The target is an LtfC/p132/Gp6 beta-sandwich domain-containing protein, possibly just one domain of it. The site lies mainly on two beta strands near its N-terminus, which offer exposed backbone and several hydrophobic side chains. The binder is a nanobody, numbered sequentially along its chain. All structures and binding effects described here are computed, not measured.

Target sequence: MDYTDIGAPQQRIRIWLKRGSPLRFALSPVTLPAGATVTLEAGARSFPATVTADSVSWRIEPADADLIPDRAVVRIRCMFLDDPTTVEPWLKGVVARDD

Starting nanobody: QVQLQESGGGLVQAGGSLRLSCAASGGTSDIDAMAWFRQAPGKAREFAAGIDWDDGETDYEDSVKGRFTISRDNAKNTMYLQMNSLKPEDTAVYYCAAGENKLVKSLGLLQLYHYWGKGTQVTVSS

Modelled complex:
Amino acid sequence: MDYTDIGAPQQRIRIWLKRGSPLRFALSPVTLPAGATVTLEAGARSFPATVTADSVSWRIEPADADLIPDRAVVRIRCMFLDDPTTVEPWLKGVVARDD
Amino acid sequence: QVQLQESGGGLVQAGGSLRLSCAASGGTSDIDAMAWFRQAPGKAREFAAGIDWDDGETDYEDSVKGRFTISRDNAKNTMYLQMNSLKPEDTAVYYCAAGENKLVKSLGLLQLYHYWGKGTQVTVSS
Repeated sequence: MDYTDIGAPQQRIRIWLKRGSPLRFALSPVTLPAGATVTLEAGARSFPATVTADSVSWRIEPADADLIPDRAVVRIRCMFLDDPTTVEPWLKGVVARDD
Repeated sequence: QVQLQESGGGLVQAGGSLRLSCAASGGTSDIDAMAWFRQAPGKAREFAAGIDWDDGETDYEDSVKGRFTISRDNAKNTMYLQMNSLKPEDTAVYYCAAGENKLVKSLGLLQLYHYWGKGTQVTVSS
């Protein structure tokens, strides 16, 4: 794990949304145990990530992305397939708009 | 696909200076950030300096602040790292990295950089 550890947020992210554009991005490298899931929450909306062997990614279409307000709080969390379920906060941030 | 090529590494005495270059080619219109990461033997790759490709805002790891200066030449799609007052602790392979996520930014978050150069060795002798 590199010095910028996703599971120990040392930086906040800023998400710039533009009307009519999808929100697309990925975090890599990231390796998760089987059954783990990752979600991005922005305001009152929650978006599951696509998980691959070494990355997590999102594609949020404009129909949904355009509804996320300026200054919405962003949280990225990982949920592990444990008993009981472990939830790790990964990243925190804000949405910025100038449209 | 973005390709990154580092140059300018080498051997230098403590207190000396080096200037690294990273030329970007390919689909570079989508780059929103570039950075230098470095990896010393037996250590994890760590952030050294980054630059926002749109507004030129910079960030530095604390250990290099005041000694390293990151800059860009948008006409040449080239990023530079001026390294002054070099110390033996700066010995590492230096990697150029580029982020293509126009909408999601964090200059020091390694996992947002998806294009990487092969690295250039910097060795600082005492």

The nanobody engages through its CDR3 loop, where every replacement below sits. Its Lys105, Leu103 and Gln111 form backbone hydrogen bonds with the target's Arg14, Trp16 and Ser28, respectively, while nearby side chains cover the target's Ile13, Phe25, Leu27 and Leu91. Each variant is built on and compared with the reference, the best design so far, which is initially the starting nanobody. Edits are carried forward only when they improve on it.

G108W/Q111L/L112F alters Gly108, whose backbone bonds to the target's Gln11; Gln111, which lies against the target's Ile6, Leu27, Ser28 and Pro29; and Leu112, which rests on the target's Leu27. The variant gives a large loss in predicted affinity. It has no reliable binding pose, so its new contacts are unknown. Tryptophan in place of glycine may crowd the loop, but the three effects cannot be separated.

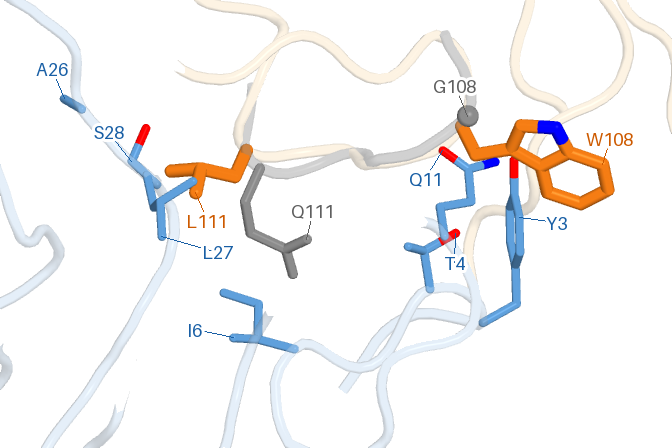
Q111L and G108W overlaid on the reference pose near the target's Ile6, Gln11 and Leu27, with old side chains gray, new ones orange and target residues blue. Only one of the repeated predictions is pictured each time, with dashes for its possible hydrogen bonds; the text goes by what most predictions agree on, which may be fewer bonds.

G108T/L110V/L112F replaces the same glycine and leucine along with Leu110, which only grazes the target's Ser28 and Pro29. The model predicts severely impaired binding, and the pose is uncertain. Threonine and valine branch close to the backbone and could restrict the loop's shape. L112F, shared with the previous variant, is also a suspect, though it is not tested alone.

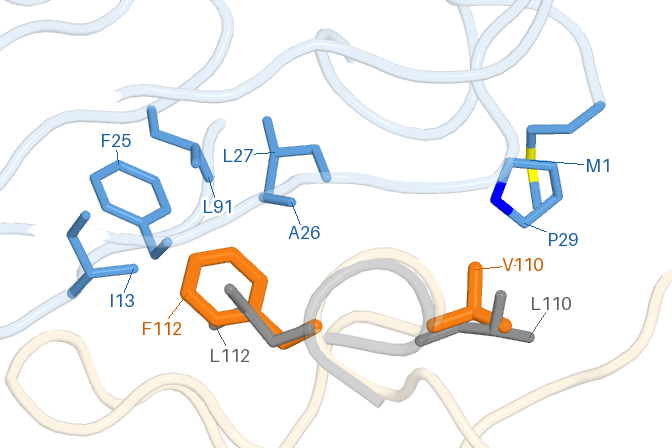
L112F and L110V with the target's Phe25, Leu27, Pro29 and Leu91.

N101P/S106L/Q111N changes Asn101, which sits on the target's Phe25, Ser106, which sits on its Ile13, and Gln111 beside its Leu27. Predicted affinity decreases sharply relative to the reference, with no dependable pose. Proline constrains the backbone, leucine needs more room than serine, and asparagine has less reach than glutamine. Any of these could disturb the fit.

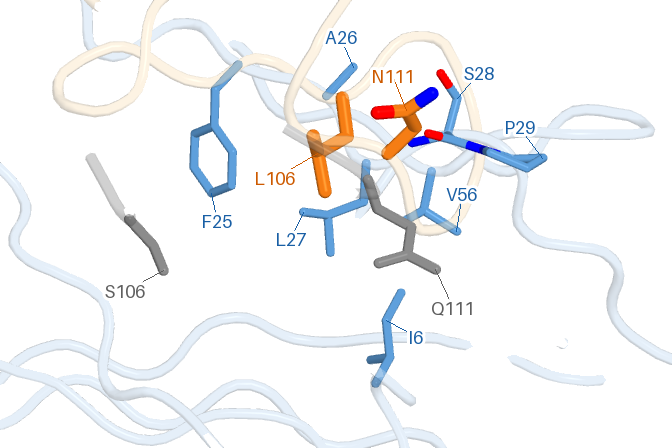
Q111N and S106L overlaid on the reference pose, with the target's Ile6, Phe25 and Leu27.

N101D changes only the asparagine against the target's Phe25. After this replacement, predicted affinity is much lower, and the model cannot place the binder with confidence. Aspartate keeps the shape but exchanges an amide for a negative charge. In this loop, the amide may be helping to hold a marginal arrangement together.

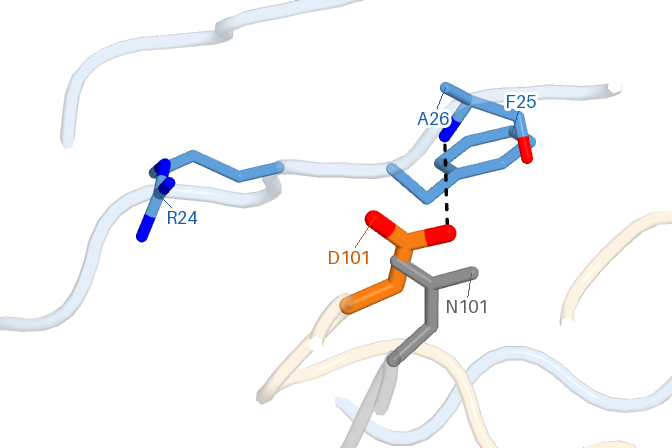
N101D beside the target's Arg24, Phe25 and Ala26.

Y113F removes the hydroxyl from a tyrosine that just brushes the target's Ser28. The variant shows a loss in predicted affinity, milder than the preceding ones, and its pose is unresolved. So faint a contact does not explain the result. The hydroxyl may instead support the nanobody's own structure.

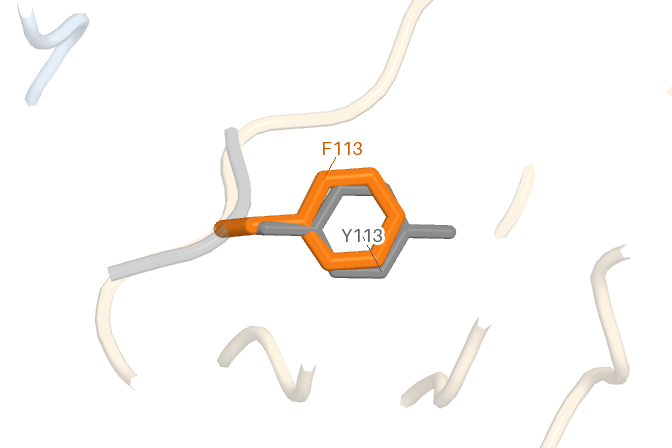
Y113F overlaid on the reference pose, with no target residue close enough to draw.

L103P replaces a leucine that touches the target's Trp16 and Leu23 and pairs its backbone with Trp16. Modelled binding is heavily impaired, and no credible pose emerges. Proline has no backbone NH and little conformational freedom, which probably makes it a poor partner for the edge of a strand.

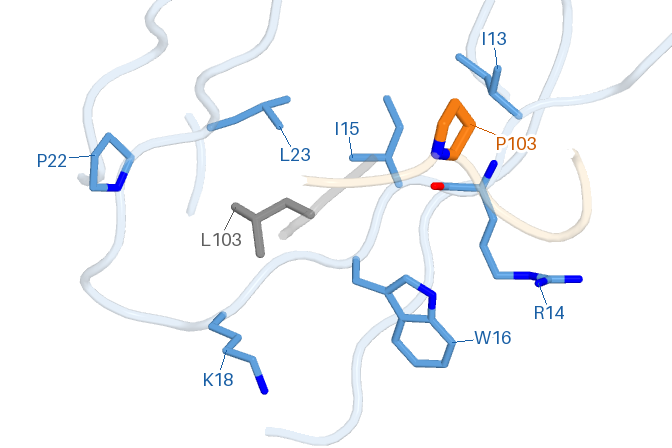
L103P overlaid on the reference pose near the target's Ile15, Trp16 and Leu23.

S106G/Q111D removes the serine side chain from the target's Ile13 and replaces the glutamine spanning its Ile6, Leu27 and Pro29. Against the reference, predicted affinity falls steeply, leaving the placement in doubt. Glycine could loosen the loop, while aspartate would bring a short, charged group to a largely nonpolar patch. Either might account for the drop.

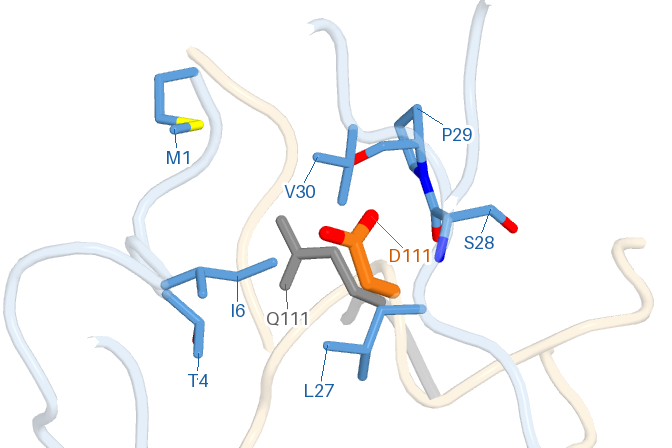
Q111D overlaid on the reference pose among the target's Ile6, Leu27 and Pro29.

N101E/L107Q/G108A alters Asn101 on the target's Phe25, Leu107, which has no persistent target contact, and Gly108 at the target's Gln11. With these replacements, expected affinity is far lower. There is no trustworthy pose to inspect and no way to assign the cause, although this is another loss involving position 101.

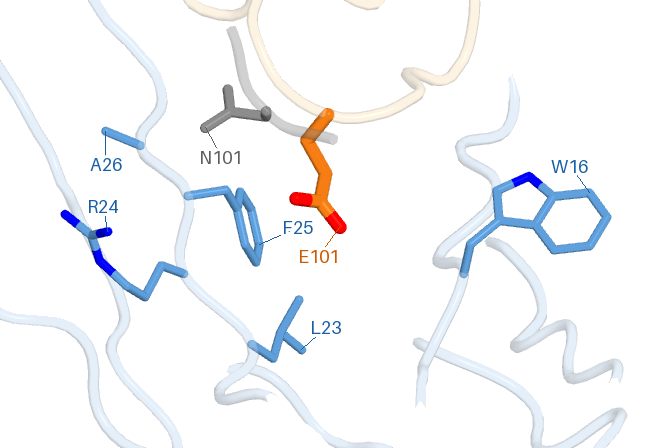
N101E overlaid on the reference pose near the target's Arg24, Phe25 and Ala26.

N101I/V104Y/K105V replaces Asn101 and two central residues: Val104, which nestles against the target's Ile15 and Phe25, and Lys105, which leans on its Trp16 and pairs with the Arg14 backbone. The variant brings a large predicted loss and no settled pose. Tyrosine may be too big for the valine's space, and valine cannot extend along Trp16 as lysine does, but neither idea is tested separately.

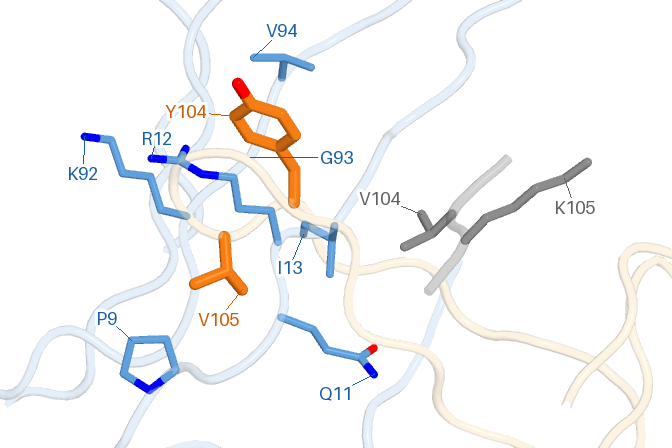
V104Y and K105V overlaid on the reference pose, with the target's Gln11, Arg12 and Ile13.

V104A trims the valine that contacts the target's Ile15 and Phe25. The calculation indicates strongly impaired binding, without a convincing pose. Because this edit stands alone, it suggests that the valine's two methyl groups matter, probably by filling the hydrophobic space between the target's strands. Alanine also favors an extended backbone less than valine does.

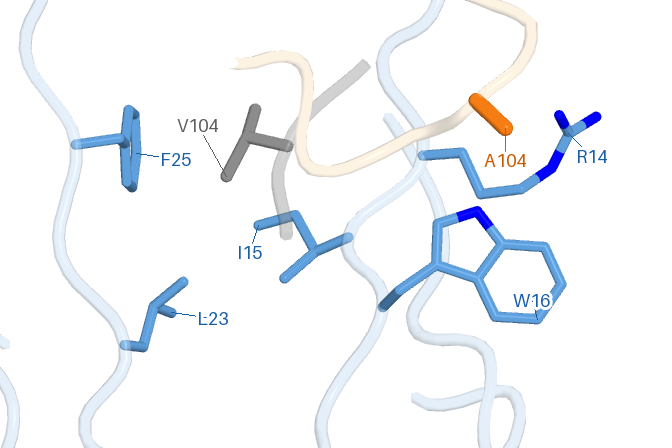
V104A overlaid on the reference pose beside the target's Ile15, Leu23 and Phe25.

L103Y/L110I changes the leucine on the target's Trp16 and Leu23 and the one skimming its Ser28 and Pro29. Predicted affinity decreases greatly from the reference, and the binding geometry is unclear. An aromatic ring may not fit where the backbones approach so closely, though a cost from isoleucine cannot be excluded.

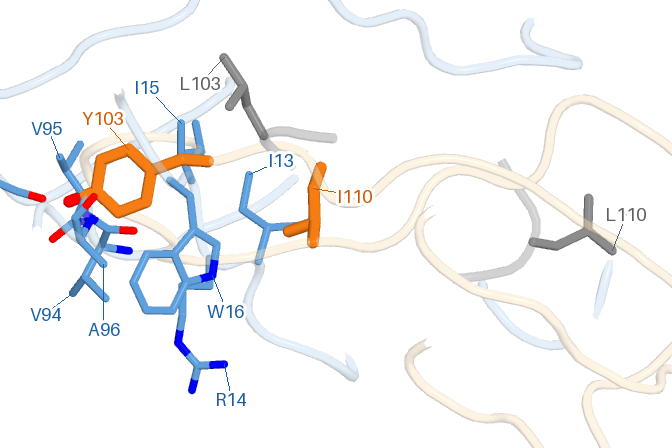
L110I and L103Y overlaid on the reference pose, with the target's Ile13, Arg14 and Trp16.

V104R returns to the valine between the target's Ile15 and Phe25. After this edit, computed affinity is much lower, again with no reliable placement. Arginine is long and charged, and would be costly to bury here. Together with the alanine and tyrosine variants, this points to a need for a compact hydrophobic side chain that still fills the space.

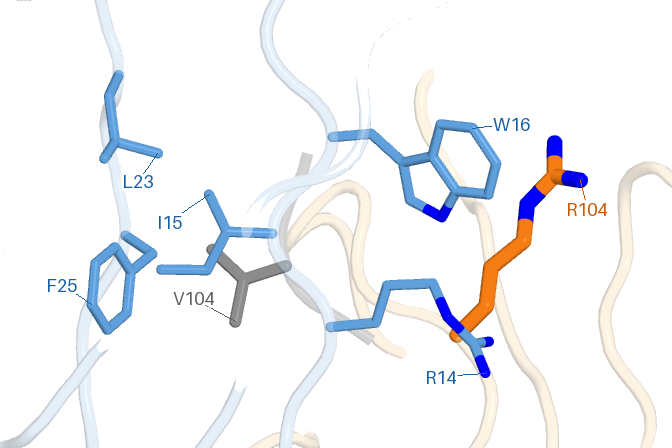
V104R overlaid on the reference pose beside the target's Ile15, Leu23 and Phe25.

N101W/S106N enlarges the residues that touch the target's Phe25 and Ile13, respectively. The variant suffers a large loss in predicted affinity and yields no firm pose. Crowding at either position is plausible. Ser106 has been changed only alongside other residues, so its own tolerance remains unknown.

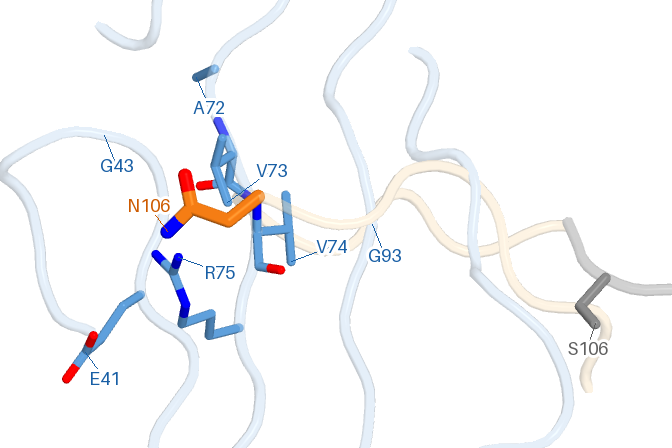
S106N overlaid on the reference pose, with the target's Ala72, Val74 and Arg75.

N101S puts a smaller, still polar residue in place of the asparagine at the target's Phe25. The model reports greatly impaired binding and an uncertain pose. Polarity alone seems insufficient: the starting loop may depend on asparagine's particular reach and hydrogen bonding. The reference is still the starting nanobody.

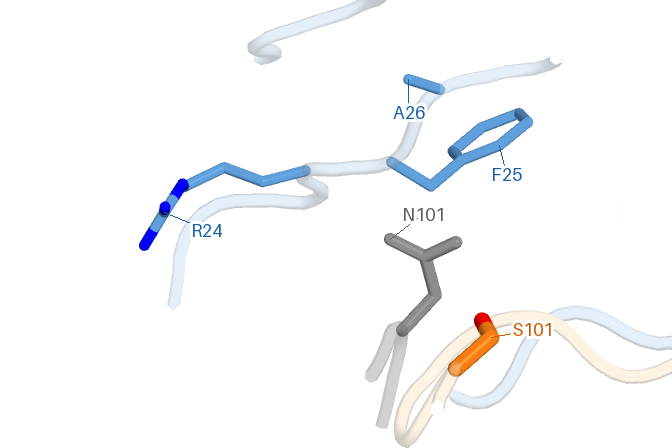
N101S beside the target's Arg24, Phe25 and Ala26.

L103N substitutes an amide of similar size for the leucine touching the target's Trp16 and Leu23. Predicted affinity increases, and this variant becomes the reference. Asn103 keeps the backbone pairing with Trp16 and the contact with Leu23, and its side chain now hydrogen bonds to the backbones of the target's Trp16 and Arg24. The binder's Leu109 gains contact with the target's Gln11, while Val104 loses contact with Ile15. The amide probably helps by bridging the two target strands, satisfying backbone groups that leucine can only cover. Neither proline nor tyrosine could form the same bridge.

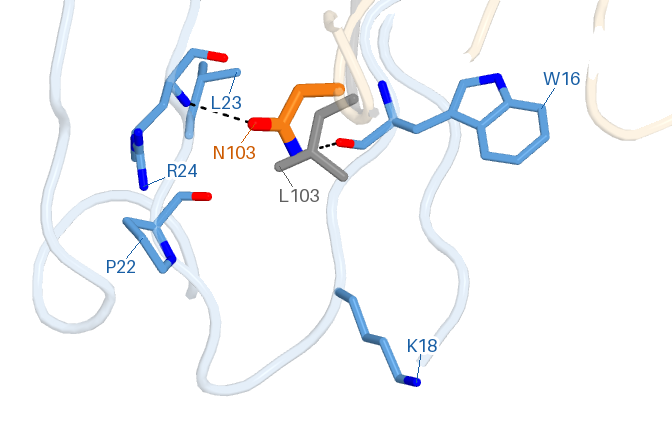
L103N among the target's Trp16, Leu23 and Arg24.

N101D is now applied to the reference carrying Asn103, in which Asn101 only lightly touches the target's Phe25. After the replacement, predicted affinity is about the same, and the edit is not kept. Asp101 rests on Phe25 and the binder's Val104 regains the target's Ile15, while Leu110 loses a contact with the target's Met1. The same edit is very costly in the starting nanobody, so Asn103 may anchor the loop well enough to make position 101 less critical. Other losses on the starting loop may likewise depend on their background.

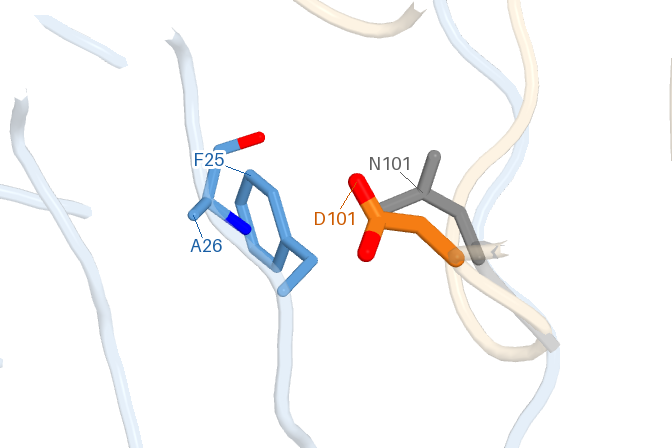
N101D beside the target's Phe25 and Ala26.

K102Q/G108A/Q111Y replaces Lys102, which has no lasting target contact; Gly108, bonded through its backbone to the target's Gln11; and Gln111, which here touches the target's Ile6, Leu27 and Ser28. The variant gives a gain in predicted affinity and becomes the reference with all three replacements. Gln102 lies on the target's Phe25 and bonds to its Ala26 backbone, whereas Ala108 only grazes Gln11. Tyr111 covers the target's Met1, Ile6 and Leu27 and preserves the backbone bond with Ser28. Elsewhere, the binder's Asn103 adds backbone pairing with Arg24, Val104 recovers Ile15, and His114 bonds to the Ala26 backbone.

A broad ring may cover the Ile6 and Leu27 patch better than the shorter leucine, asparagine or aspartate. Removing Lys102 could also ease repulsion near the target's Arg24. No single edit can be credited, but Ala108, earlier part of a large predicted loss, is evidently acceptable in this combination.

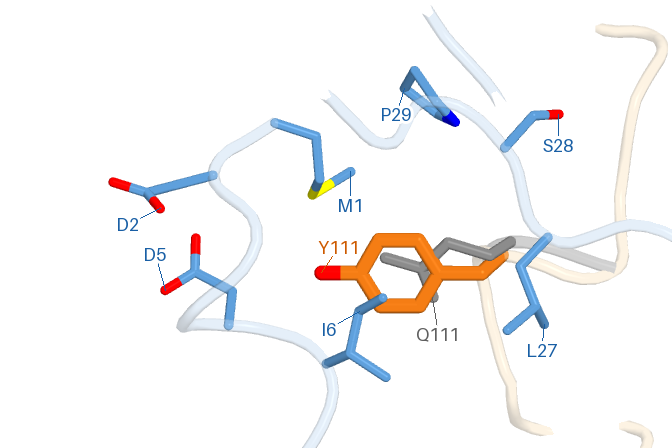
Q111Y among the target's Met1, Ile6, Leu27 and Ser28.

G99Q/Q102S changes Gly99, which makes no consistent target contact, and Gln102, which touches the target's Phe25 and bonds to its Ala26 backbone. The model predicts improved binding, and both replacements are kept. Gln99 still does not engage the target, and Ser102 stays on Phe25 but gives up the Ala26 bond. The new contacts come from other binder residues: Asn101 hydrogen bonds to the target's Arg24 through both backbone and side chain, and His114 settles against Ala26. Serine may let the loop sit closer, or glutamine may stiffen its base; the pair does not distinguish these explanations.

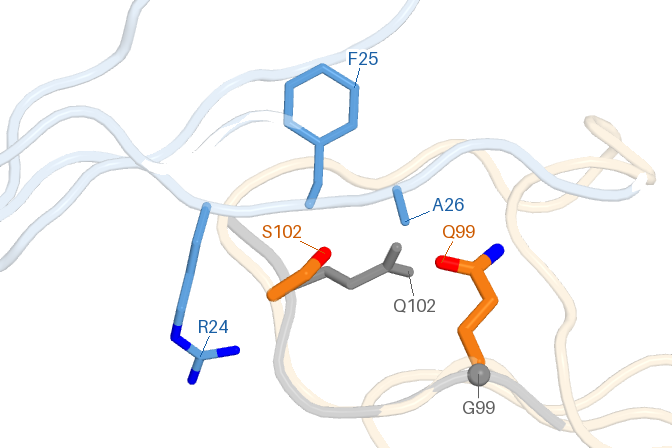
Q102S and G99Q with the target's Arg24, Phe25 and Ala26.

The best design overall carries G99Q/K102S/L103N/G108A/Q111Y. Its predicted binding is far better than that of the start, and its interface is modelled with confidence. That interface also includes a salt bridge from Glu57 in CDR2 to the target's Arg14, and a hydrogen bond from His114 to the target's Ser28.

Final nanobody: QVQLQESGGGLVQAGGSLRLSCAASGGTSDIDAMAWFRQAPGKAREFAAGIDWDDGETDYEDSVKGRFTISRDNAKNTMYLQMNSLKPEDTAVYYCAAQENSNVKSLALLYLYHYWGKGTQVTVSS

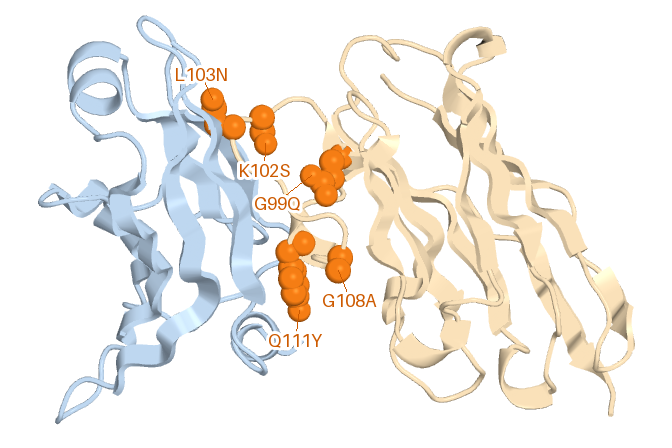
The whole final complex, with the target pale blue, the binder pale orange and side chains that differ from the start shown as orange spheres.

For this target, the predictions favor a loop that hydrogen bonds to the exposed backbone at Arg14, Trp16, Arg24 and Ser28 while covering the hydrophobic residues between them. The clearest preferences on the binder are asparagine at 103, bridging the target's Trp16 and Arg24, and valine at 104, against its Phe25 and neighboring isoleucines. Tyrosine at 111 over the target's Ile6, Leu27 and Pro29, serine at 102 and glutamine at 99 are supported only in combination. Asparagine is the safest choice at 101, and the best model retains Ser106 on the target's Ile13, Leu109 on Leu91 and Leu112 on Leu27.

The predictions argue against proline at 103, shrinking or charging 104, and removing the Tyr113 hydroxyl. Bulky residues at 103, 104 or 108, short ones at 111 and phenylalanine at 112 are also suspect, though they appear only in combined edits. All these cautions come from the starting loop, and some may relax once Asn103 is in place.